# Mutating a minibinder against a putative tyrosine phosphatase from Cyanophyceae

Target sequence: MMLCARAILSKAHSLNANWFCGTINDTKLYRLMNATLGIKAIVSVMDDPSNLDLYKQAEIPYRWLPTKGGTAPSPEQVQELQSFVDKQNQLGNAVAVHCTSGNRRTGTMLAAYLIQSGMLYDDAMHVIQTANPNAELREAQTNFLQALAKQ

Starting binder: QEYSYRVSVFVLDPKGIMGLVIRFDEDTNELEIVVSGERSIEEKREIIEKILAELGITEYEFTIP

Every structure and outcome here is a model's prediction, not an experimental measurement.

## Variant 1

Q: Binder F62, in strand 4, rests against target L3 and A5. Is F62->L predicted to bind worse than the starting design?

A: No, they are comparable, and the starting design remains the current lead. Leucine keeps only target A5, but binder I48 gains target C4 and A5, which may compensate.

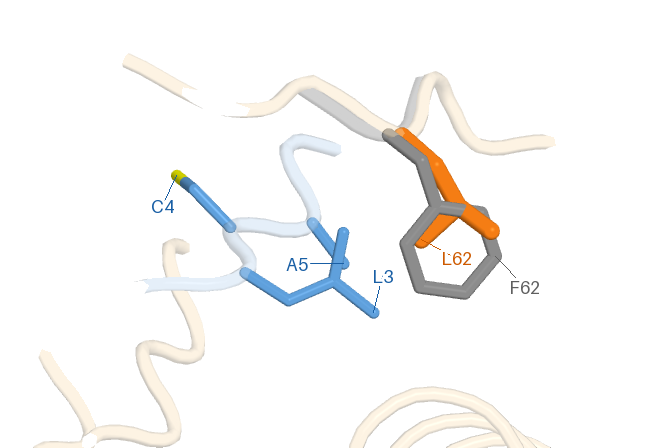
F62->L beside target L3, C4 and A5, with the old side chain gray, the new one orange and target residues blue. In every panel, a dashed line is a polar contact in that particular model; only those that persist from model to model count as bonds in the text.

## Variant 2

Q: In binder strand 1, V9 touches target H98, while F10 pairs with target V97's backbone and contacts T106, G107, L110, A131 and N132. How do V9->E and F10->S compare with the current lead?

A: The variant probably outperforms it and becomes the lead. Glutamate hydrogen-bonds to target H98 and reaches L29 and M33. Serine retains the backbone pairing and target L110. The new polar bond may outweigh the lost aromatic packing, though neither mutation is tested alone.

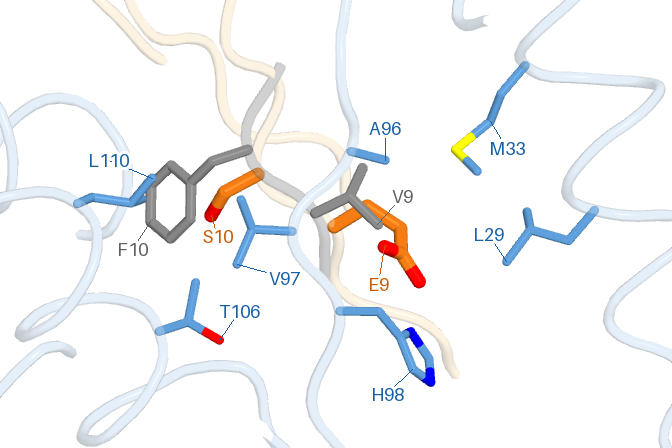
V9->E and F10->S near target L29, M33, V97, H98 and L110.

## Variant 3

Q: Binder L12, in strand 1, touches target V85, V97, L110 and Y113. Binder T63 pairs with target C4's backbone. Do L12->V and T63->S enhance predicted binding?

A: Yes, and both are kept. Valine gives up target V97 and Y113 but makes a backbone hydrogen bond to N89, and serine preserves the pairing. Binder S8 and S10 gain hydrogen bonds to target N103 and N132, so smaller side chains may let strand 1 settle better.

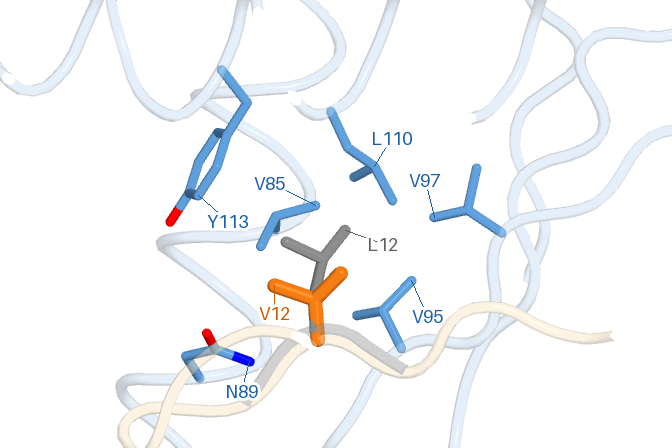
L12->V among target V85, N89, V97, L110 and Y113.

## Variant 4

Q: Binder V34, in strand 3, lies against target M2 and C4. What happens to binding with V34->I?

A: Predicted binding improves, giving a new lead. Isoleucine has the same partners, and binder Y5 gains target I24. The extra carbon plausibly fills this nonpolar spot better while keeping the branched shape that suits a strand.

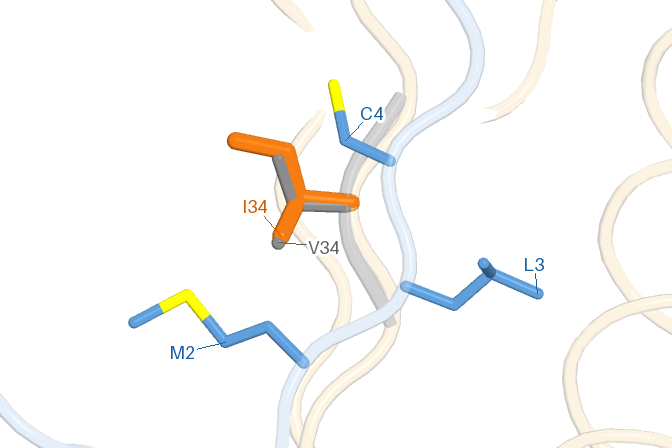
V34->I beside target M2, L3 and C4.

## Variant 5

Q: Binder L20, in strand 2, grazes target L37. In strand 3, I34 contacts target M2 and C4, and S36 contacts target A131. Is a variant with L20->S, I34->V and S36->L predicted to bind worse than the lead?

A: Yes, far worse, so it is dropped. Leucine adds target M2 and P133, but binder E9 loses its hydrogen bond to target H98. Undoing the favorable isoleucine probably contributes, and serine at 20 may weaken the hydrophobic core.

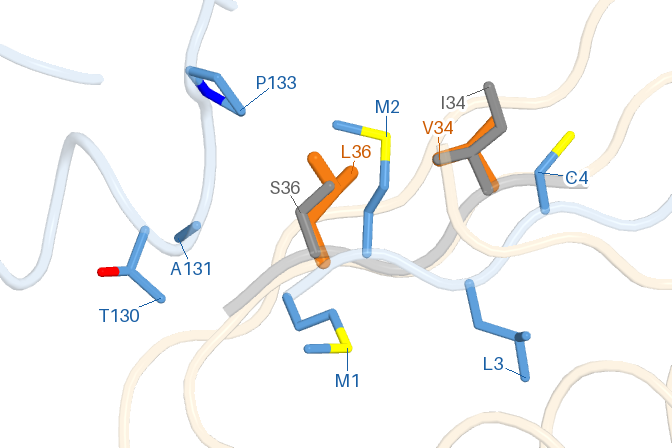
S36->L and I34->V near target M2, C4, A131 and P133.

## Variant 6

Q: Binder V11 touches target I39, and binder G19 skims target A131 and N132. Binder L31, in strand 3, meets target L9 and F20. How do V11->L, G19->K and L31->V compare with the lead?

A: The variant is predicted to fall far short and is discarded. L11 adds target L37 and A94, K19 hydrogen-bonds to target N132, and V31 keeps its partners. However, binder S10 and G37 lose hydrogen bonds to target N132 and T130, perhaps through crowding where glycine left room.

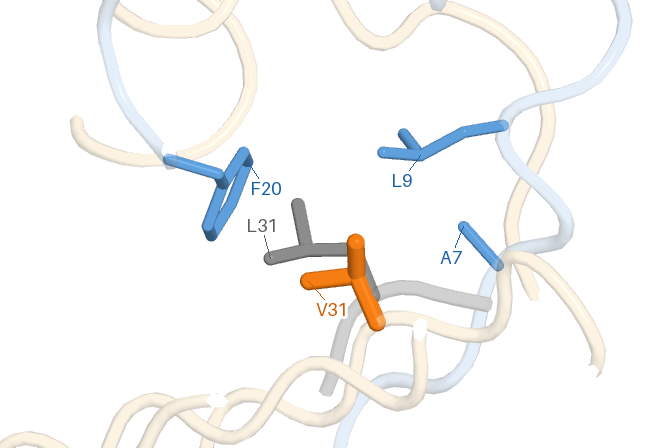
L31->V beside target A7, L9 and F20.

## Variant 7

Q: Binder loop residues D13 and P14 touch target A94 and N89, respectively. Binder E32, in strand 3, contacts target C4 and forms a salt bridge with R6. Do D13->S, P14->K and E32->Q enhance predicted binding?

A: Yes, and all three carry forward. The same neighbors remain and the salt bridge disappears, so the contacts do not explain the gain.

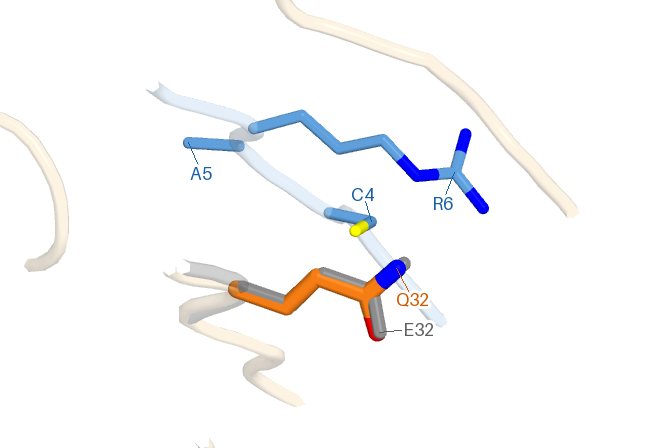
E32->Q beside target C4, A5 and R6.

## Variant 8

Q: Binder E38, in a loop, brushes target V127 and T130, while K50, in the binder's helix, touches target T36. What happens to binding with E38->Y and K50->N?

A: Binding probably deteriorates, and the lead stands. Tyrosine settles against target H126, V127 and T130, hydrogen-bonding to H126, and asparagine keeps T36. Binder L55 loses target F20 and L32, possibly because asparagine suits a helix poorly.

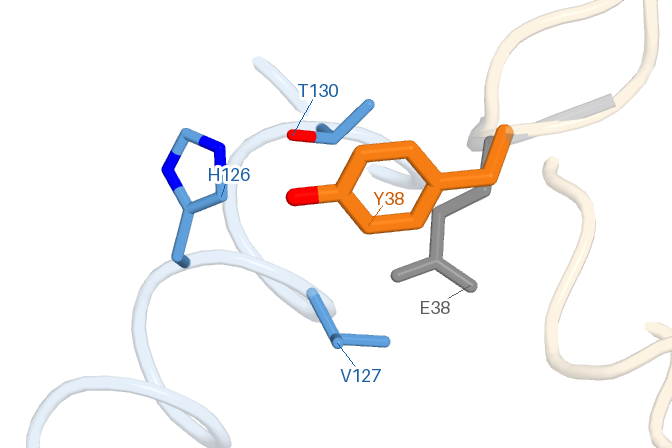
E38->Y near target H126, V127 and T130.

## Variant 9

Q: Binder M18 touches target L37, binder Q32 touches target C4 and R6, and binder E61 pairs with R6's backbone. Is a variant with M18->W, Q32->Y and E61->W predicted to bind worse than the lead?

A: Yes, and it is set aside. W18 shifts to target I39, Y32 loses target C4, and W61 leans on target R6 and I8. Binder E30 loses target I8, suggesting that the rings may displace existing packing.

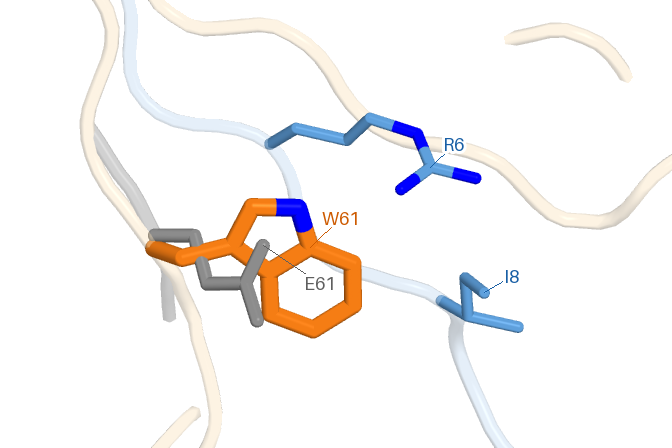
E61->W beside target R6 and I8.

## Variant 10

Q: Binder E2 has no consistent partner, and binder S8 hydrogen-bonds to target N103. K44, in the binder's helix, touches target L3 and hydrogen-bonds to M1's backbone. How do E2->N, S8->E and K44->L compare with the lead?

A: The variant probably matches it, so the lead is unchanged. N2 remains unengaged, and E8 keeps the bond to target N103. Leucine exchanges a hydrogen bond for contact with target M1, M2 and L3, apparently an even trade.

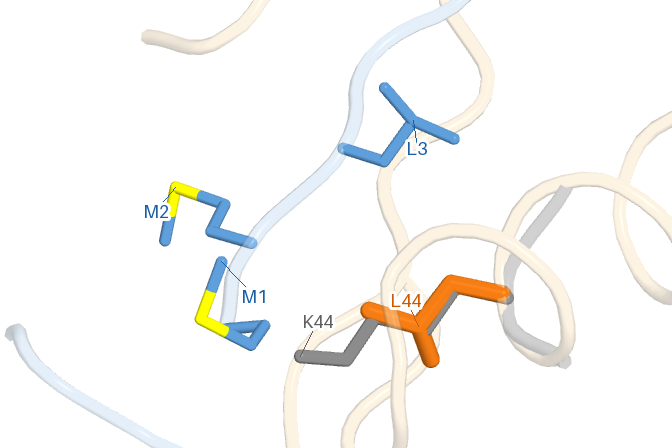
K44->L against target M1, M2 and L3.

## Variant 11

Q: The lead still has binder S8 bonded to target N103 and binder K44 bonded to target M1. Do S8->E and K44->L alone enhance predicted binding?

A: No, it is about the same, and neither is kept. Again binder G37 switches its backbone bond from target T130 to M1, perhaps replacing lysine's. The omitted E2->N seems to matter little.

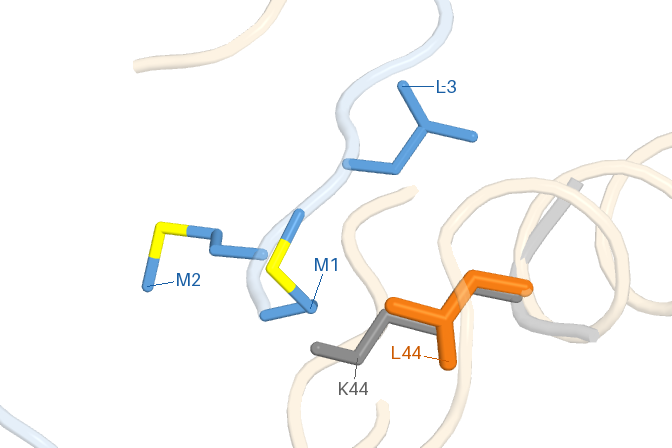
K44->L with target M1, M2 and L3.

## Variant 12

Q: Binder Q32 contacts target C4 and R6, binder K50 contacts target T36, and binder loop residue E59 grazes target A7. What happens to binding with Q32->F, K50->Q and E59->L?

A: Predicted binding deteriorates, so the lead stays. Q50 and L59 keep their partners, but phenylalanine loses target C4, as tyrosine did. Rings may fit position 32 poorly, although binder E9 also loses target L29 and M33.

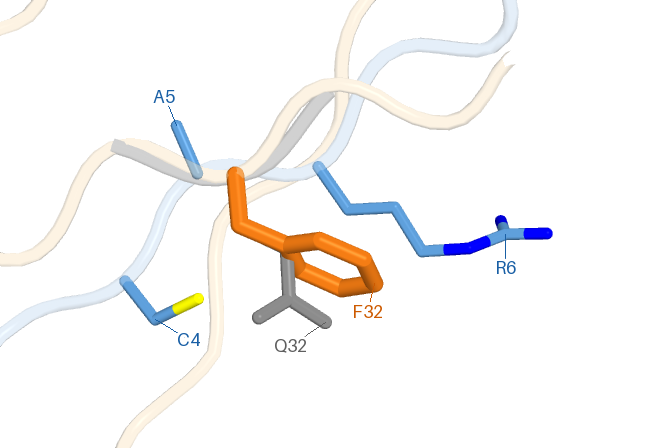
Q32->F beside target C4, A5 and R6.

## Variant 13

Q: Binder M18, in strand 2, rests against target L37. Is M18->I predicted to bind worse than the lead?

A: No, they are comparable, and methionine stays. Isoleucine only skims target L37 and A131, and binder I17 loses A131, suggesting that these contacts contribute little.

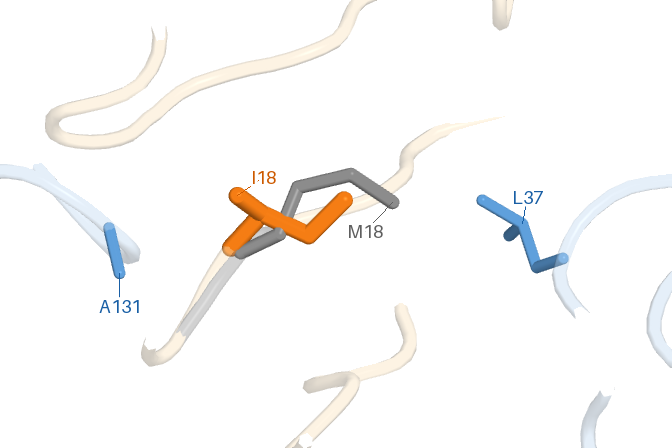
M18->I near target L37 and A131.

## Variant 14

Q: I47, in the binder's helix, contacts target L37, and binder E61, in strand 4, pairs with target R6's backbone. How do I47->Q and E61->Q compare with the lead?

A: The variant is predicted to do far worse and is dropped. Its placement on the target is too uncertain for contacts to be read. A polar group against target L37 could be costly, as could removing a negative charge near R6.

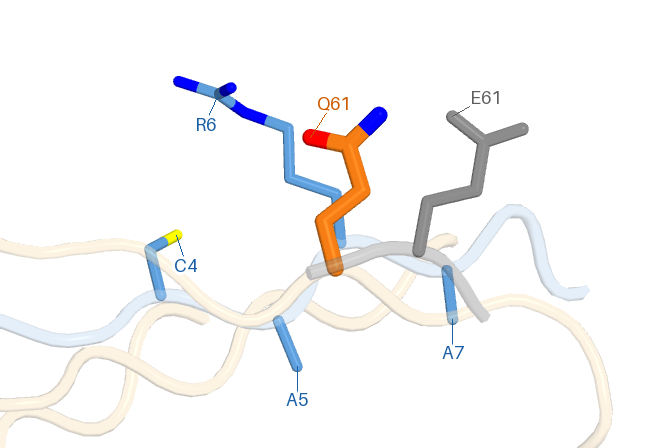
E61->Q near target C4, A5, R6 and A7, with the variant overlaid on the earlier design's pose.

## Variant 15

Q: Binder Y5, in strand 1, touches target W19, F20 and I24. Binder I34 meets target M2 and C4, and binder K50 meets target T36. Do Y5->F, I34->M and K50->T enhance predicted binding?

A: No, they reduce it, and none is kept. M34 and T50 retain their partners, but F5 holds only target F20, and binder E9 loses its bond to target H98. Tyrosine's hydroxyl may help position the strand, though all three mutations could contribute.

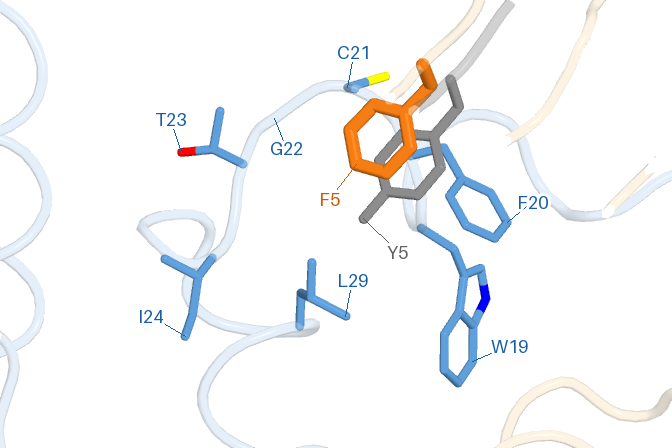
Y5->F near target W19, F20 and I24.

## Variant 16

Q: Binder Y5 contacts target W19, F20 and I24, binder V12 contacts target V85 and L110, and binder F62 contacts target L3 and A5. What happens to binding with Y5->P, V12->L and F62->I?

A: Predicted binding deteriorates sharply, and the lead stands. L12 regains target V97 and Y113, and I62 keeps its partners, but P5 has no lasting contact. Proline lacks both an aromatic ring and a backbone NH, so it plausibly disrupts strand 1.

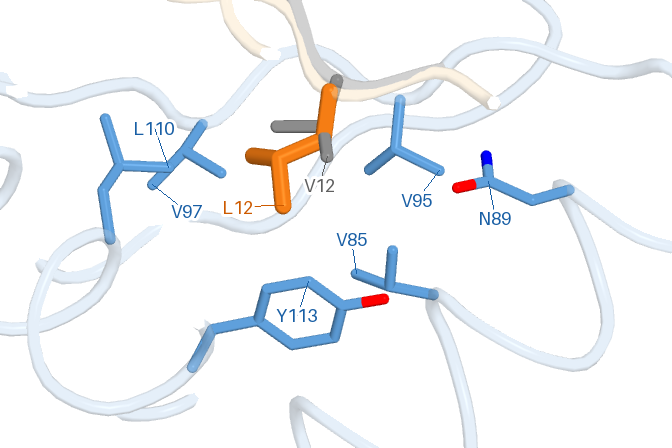
V12->L among target V85, V97, L110 and Y113.

## What the predictions favor

The best design is variant 7, which carries V9->E, F10->S, L12->V, D13->S, P14->K, E32->Q, V34->I and T63->S. It has a confidently modelled interface and is predicted to bind far better than the starting design.

Final binder: QEYSYRVSESVVSKKGIMGLVIRFDEDTNELQIIVSGERSIEEKREIIEKILAELGITEYEFSIP

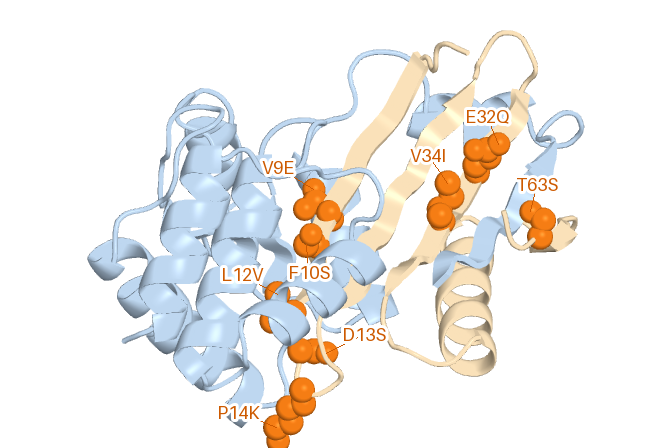
The final complex, with the target pale blue, the binder pale orange and side chains that differ from the start as orange spheres.

The predictions favor a binder that pairs with the target's strands. Binder strands 3 and 4 flank the target segment from L3 to L9, while binder positions 10 and 12 pair with target V97 and V95.

Nonpolar side chains accompany this pairing: binder Y5 against target W19, F20 and I24, binder L31 against target L9 and F20, and binder I47 against target L37. Isoleucine at 34, against target M2 and C4, is the only gain traced to a single mutation.

Along strand 1, the favored combination has glutamate at 9 for target H98, a hydrogen-bonding residue at 8 for target N103, serine at 10 and compact valine at 12. Position 32 needs no salt bridge, and binder positions 18, 44 and 62 tolerate some change.

The changes to avoid appear only in combinations, so each is a suspect at most: proline at 5, lysine at 19, serine at 20, aromatic rings at 32, glutamine at 47 or 61, and replacing K50. Added bulk that gains local contacts often comes with lost ones elsewhere.